# Shaping a Minibinder for Thymidylate Kinase

The target is thymidylate kinase from an unclassified Helicobacter.

Target sequence: MTYCVLEGIDCVGKSTQIGLLKKALDSKKITFISEPDSSPLGPMIRKEIESNLDHKTMFLLFLASRAALFNELRLQNPKFVISDRSLVSGVAYSDLDLECALELNLFATSGILPTKVVLLEISKDALSIRLKAKKQDGIEAKGLEYLLSVQTRLKSTLGLLEKKGVLVKSIDASKSIDSIHNDIKDFFDL

Starting minibinder: MRRPSARSGRFRSYREPARYLAELVGDDSLLDLYDELNGDDDDDNNPLAFARAVLRFVQRRRRR

All structures and binding effects described here are predicted by computation rather than measured.

## 1. R52L

With the starting design as the baseline, take binder R52, in helix 3, which just grazes target L41. What happens with R52L?

The design ranks worse, and the model cannot place it reliably on the target. So faint a contact hardly explains the loss; arginine's charge may matter.

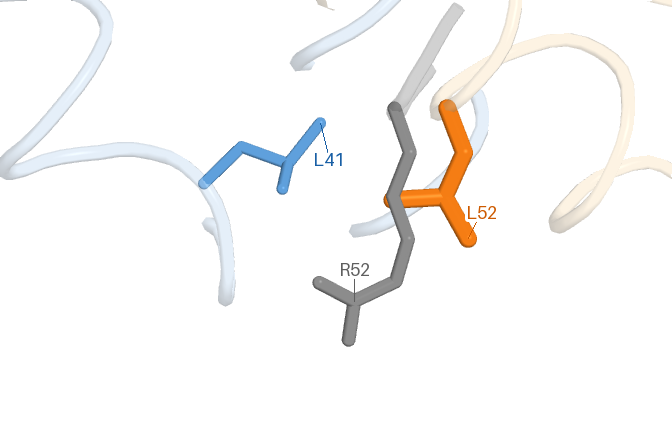
R52L beside target L41, with the old side chain in gray, the new one in orange and the target residue in blue. Only one of the repeated predictions is pictured each time, with dashes for its possible hydrogen bonds; the text follows the consensus of the predictions, so the two can differ.

## 2. R52A

What if R52A trims that same side chain beside target L41 to a methyl group?

Computed binding goes down sharply, with no dependable structure of the complex. Alanine suits helices, so the cost probably comes from losing length as well as charge.

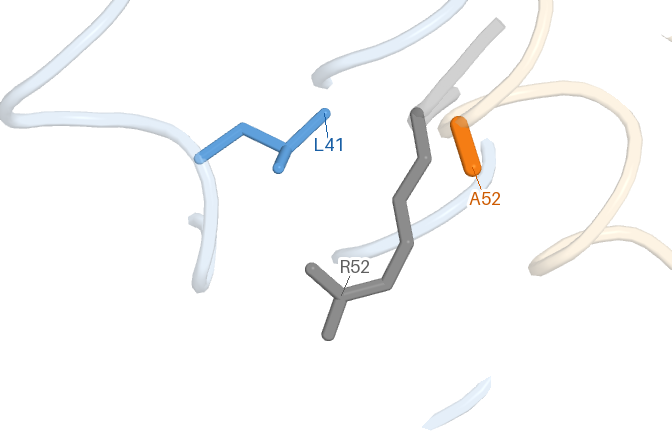
R52A beside target L41.

## 3. S13W

Binder S13 lies in the loop before helix 1, brushing target F107. How does the much bulkier S13W fare?

Predicted binding is weaker. W13 finds no lasting contact. Binder L21 gains packing on target L63 and L104, and binder V25 on target L60, but binder F11 leaves target F107, and binder Y14 loses target A67 and its hydrogen bond to the target's A108 backbone. The ring may shift its neighbours while adding nothing itself.

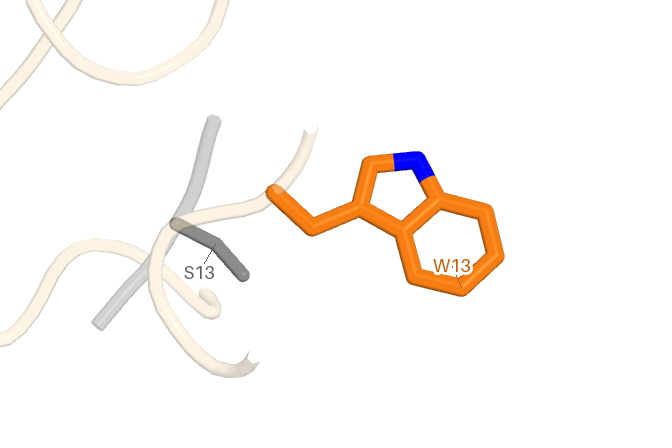
S13W, with the old binder laid onto the new pose and no target residue near enough to draw.

## 4. F50H

In helix 3, binder F50 rests against target L63 and A64. What does F50H do by offering a smaller, polar ring?

By the model, this design is far less likely to bind, and its position on the target is uncertain. Histidine's nitrogens need hydrogen-bond partners, which leucine and alanine side chains cannot supply, so burying them is probably costly.

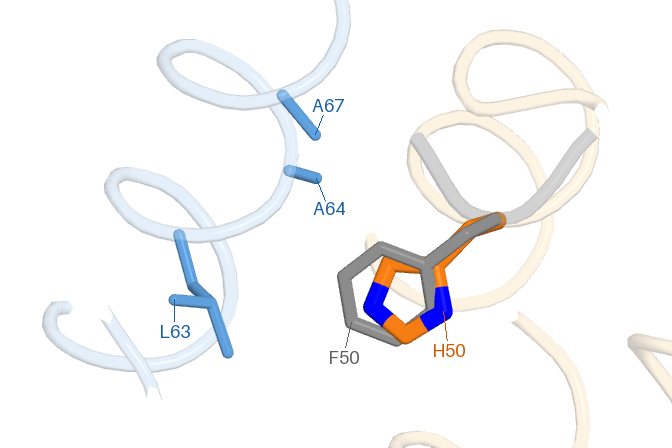
F50H with target L63, A64 and A67.

## 5. F50Y

And F50Y, which keeps the six-membered ring that meets target L63 and A64 and adds a hydroxyl?

It ranks worse than the baseline, though by less than histidine does. No trustworthy complex emerges, but the hydroxyl plausibly crowds this nonpolar patch or gives up water without finding a new partner.

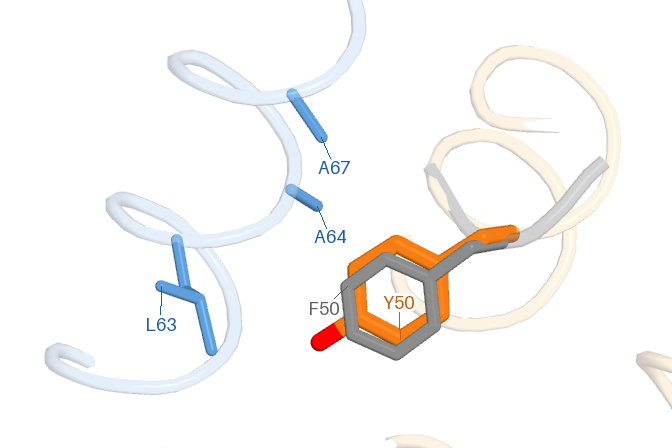
F50Y with target L63, A64 and A67.

## 6. L48F

Binder L48, early in helix 3, makes only glancing contact with target A68. What comes of enlarging it through L48F?

The change is predicted to be strongly deleterious, and the binding arrangement is unresolved. Perhaps a broad, rigid ring cannot fit where leucine does; a light contact need not mean spare room.

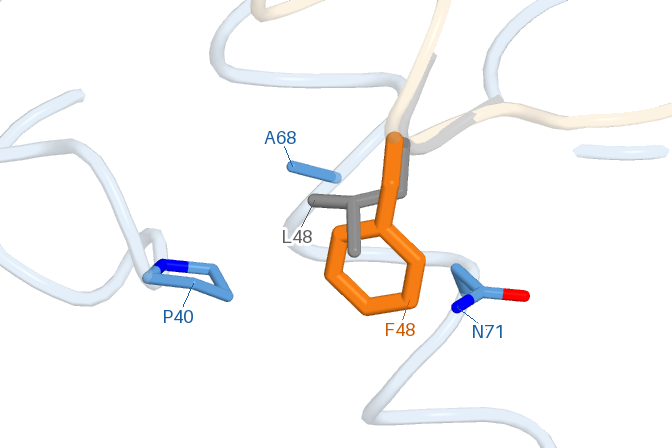
L48F laid onto the earlier design's pose, with target P40, A68 and N71.

## 7. R52M

Return to binder R52, at the fringe of target L41. How does R52M do, with a long, flexible, uncharged side chain?

Computed binding goes down, with no reliable placement. All three replacements remove the positive charge, and the shortest fares worst, suggesting that both charge and length contribute.

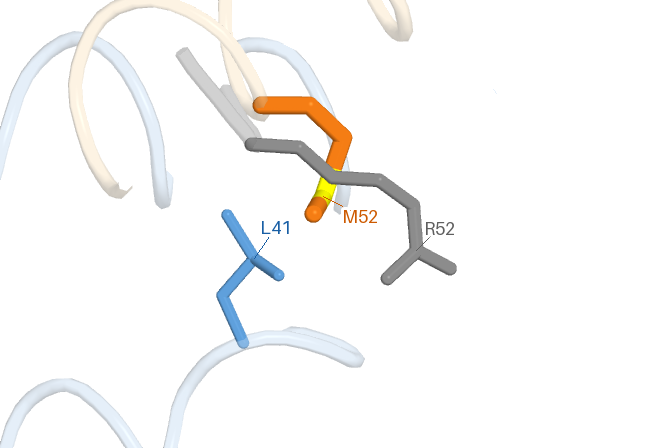
R52M beside target L41.

## 8. R62I

Late in helix 3, binder R62 forms a salt bridge with target E48 and lies against target S51 and L53. Where does R62I leave the design?

Predicted binding is much weaker, and the new contacts cannot be read with confidence. Isoleucine cannot form the salt bridge, and its shorter, branched side chain may not reach the other partners.

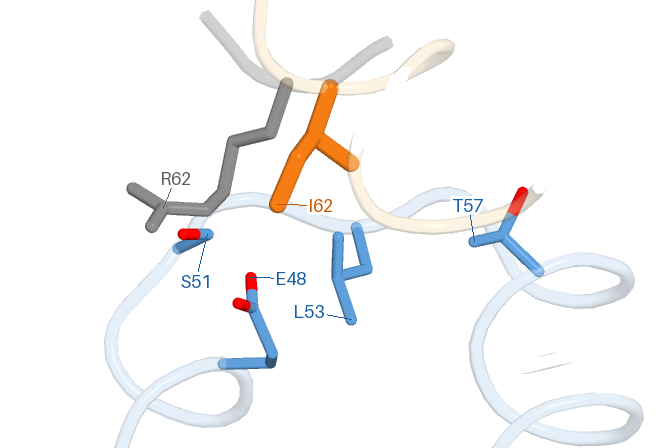
R62I with target E48, S51, L53 and T57.

## 9. Q59A

One helical turn earlier, binder Q59 also touches target E48. What follows when Q59A removes its amide?

The design ranks far worse, and the model settles on no clear complex. Glutamine may provide a long, polar neighbour for the target's charged glutamate, a role alanine cannot fill.

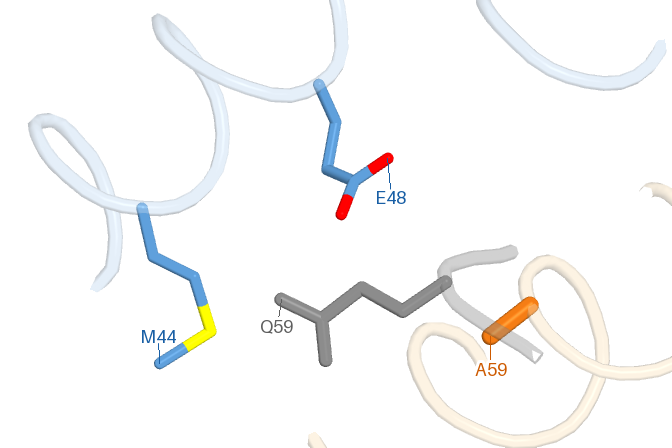
Q59A with target M44 and E48.

## 10. A51S

Binder A51, in helix 3, sits against target A64. Does A51S, which adds a single oxygen, move the prediction, and which way?

By the model, the design is less likely to bind. Its placement is uncertain, but a hydroxyl probably suits this nonpolar contact poorly, and serine also favors helices less than alanine does.

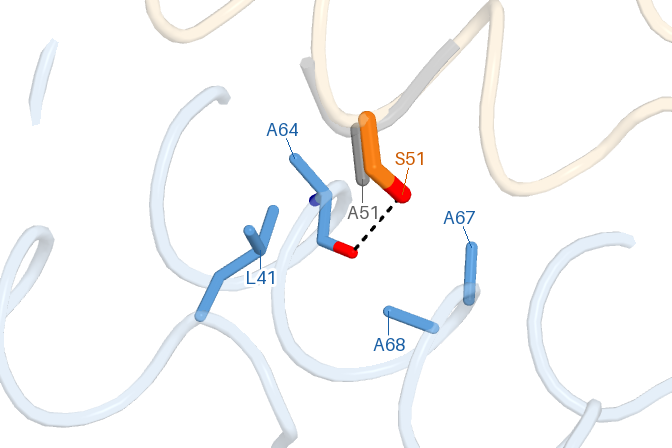
A51S with target L41, A64, A67 and A68.

## 11. A51Y

What about A51Y, which exchanges the methyl group facing target A64 for a large aromatic side chain?

Computed binding drops steeply, leaving no credible bound structure. Tyrosine probably holds the helices apart. Together with serine's result, this suggests a site for something both small and nonpolar.

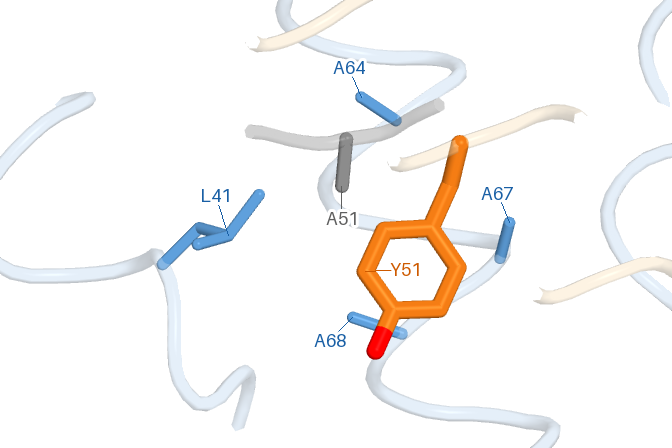
A51Y with target L41, A64, A67 and A68.

## 12. Y14W

In helix 1, binder Y14 contacts target A67 and F107 and hydrogen-bonds to the backbone of target A108. What is the effect of Y14W?

Predicted binding is stronger, and this design becomes the baseline. W14 keeps target A67 and F107 and trades the hydrogen bond for packing against target A108. Elsewhere, binder L55 reaches target L41, and binder V58 reaches target E48. The larger ring probably covers enough nonpolar surface to outweigh the lost bond.

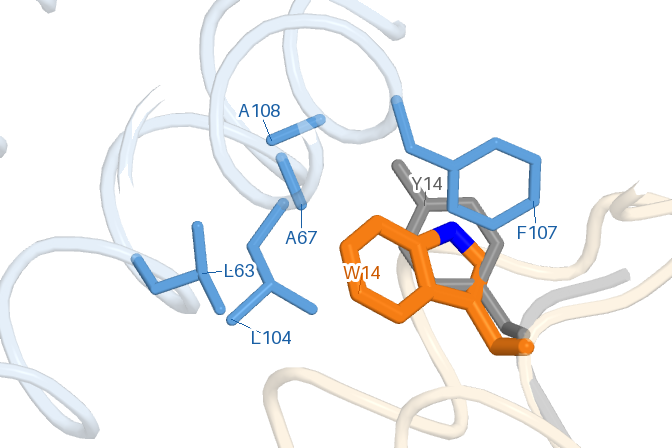
Y14W with target L63, A67, L104, F107 and A108.

## 13. P17Y

One turn along helix 1 from W14, binder P17 leans on target F107. How does the design respond to P17Y?

It ranks better, so the baseline now carries both Y14W and P17Y. Y17 retains target F107, packs against target L104 and hydrogen-bonds to that residue's backbone. Binder L21 gains target L63 and L104, and binder F50 gains target A67, while binder Y20 and L24 lose their packing on target C100 and K56, respectively.

Tyrosine's reach may explain the gain, with a hydroxyl that finds a partner. Removing proline may also steady the helix, and this one change cannot separate the two effects.

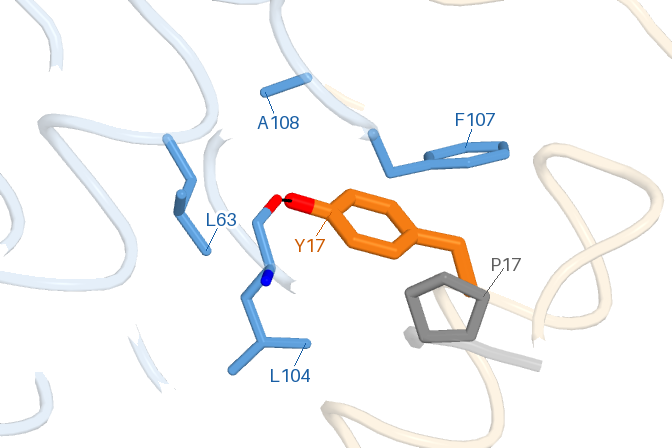
P17Y with target L63, L104, F107 and A108.

## 14. F57Y

Binder F57, in helix 3, lies against target L60. What does an added hydroxyl do here, in F57Y?

The change is predicted to be roughly neutral and is not kept. Y57 still meets target L60, and binder R61 gains a hydrogen bond to target T57. The ring presumably does the work, while the hydroxyl may remain in water.

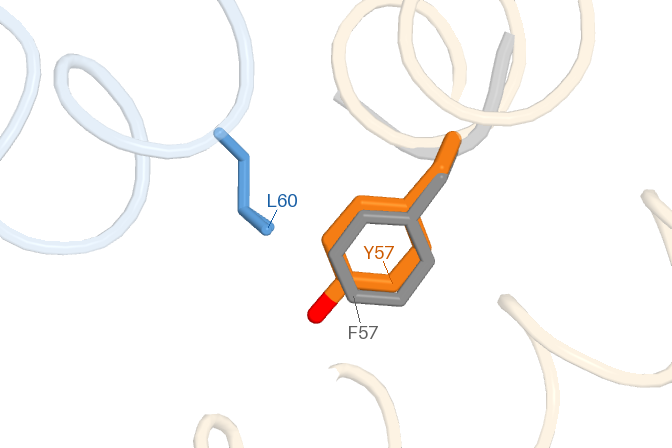
F57Y beside target L60.

## 15. F50E

Binder F50 now touches target L63, A64 and A67. What happens when F50E puts a carboxylate there?

Predicted binding is far weaker, with no convincing docked arrangement. The change likely sacrifices ring packing and brings a charge onto a nonpolar patch. Histidine, tyrosine and glutamate all add polarity here, and all rank below phenylalanine.

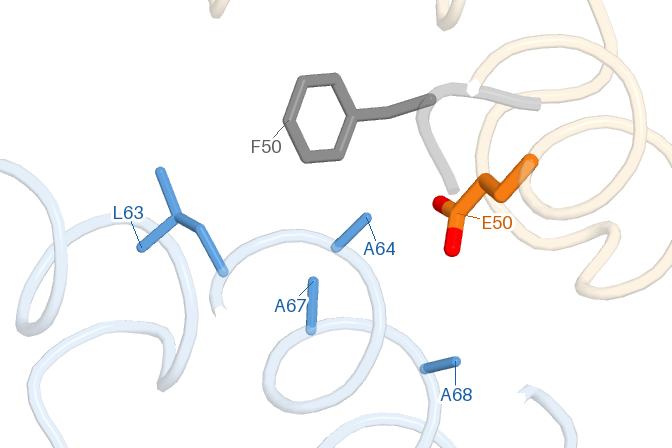
F50E with target L63, A64, A67 and A68.

## 16. R2G

Binder R2, in the opening loop, only skims target R74. What does removing its side chain through R2G do?

Computed binding is about unchanged, and the baseline keeps R2. G2 has no persistent target contact, while binder R62 gains a hydrogen bond to target S51. Position 2 seems to contribute little.

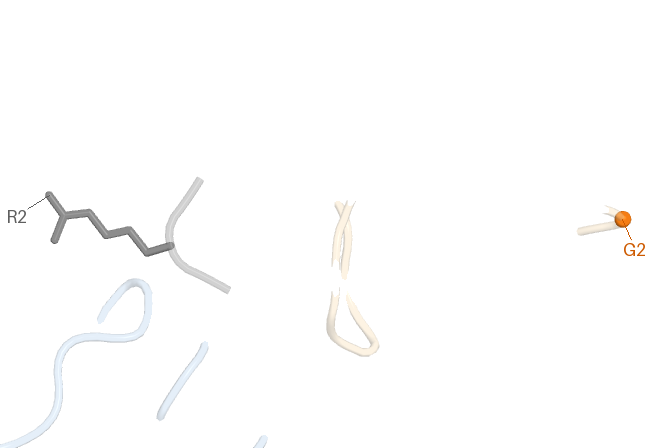
R2G, with the old binder laid onto the new pose and no target residue near enough to draw.

## What this target wants from a binder

The best design carries Y14W and P17Y, ranks far better than the start and has a confidently predicted interface.

Final sequence: MRRPSARSGRFRSWREYARYLAELVGDDSLLDLYDELNGDDDDDNNPLAFARAVLRFVQRRRRR

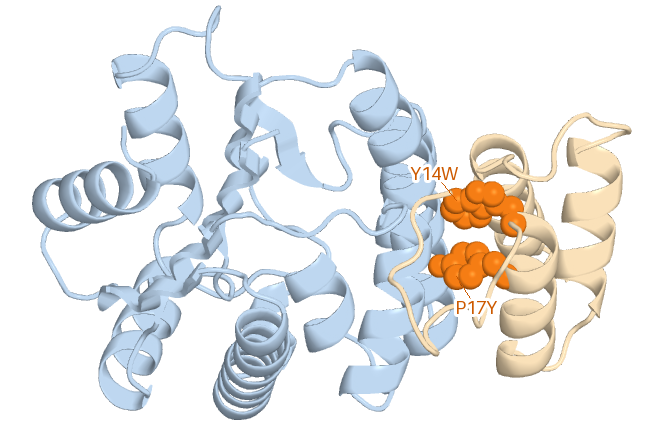
The whole final complex, with the target pale blue, the binder pale orange and the changed side chains, W14 and Y17, as orange spheres.

The predictions favor a largely nonpolar face built from two binder helices. On helix 1, they favor large aromatics around target L104, F107 and A108: tryptophan at binder position 14 for broad packing, and tyrosine at 17 for packing plus a backbone hydrogen bond. Binder F11, Y20 and L21 extend this surface, and binder R10 forms a salt bridge with target E103, though these positions are untested.

On helix 3, the predictions favor phenylalanine at binder position 50, against target L63, A64 and A67, with a small, nonpolar alanine at 51 and leucine over phenylalanine at 48. Binder position 57 accepts phenylalanine or tyrosine against target L60, while the untested binder V54, L55 and V58 continue the nonpolar face.

Long, polar side chains are preferred at binder R52, Q59 and R62. The final contacts explain this only partly: of the three, only R62 shows a steady contact, against target S51, and its starting salt bridge no longer appears.

The changes to avoid, by these predictions, are added polarity at binder positions 50 and 51, added bulk at 13, 48 and 51, and nonpolar replacements at 52, 59 and 62.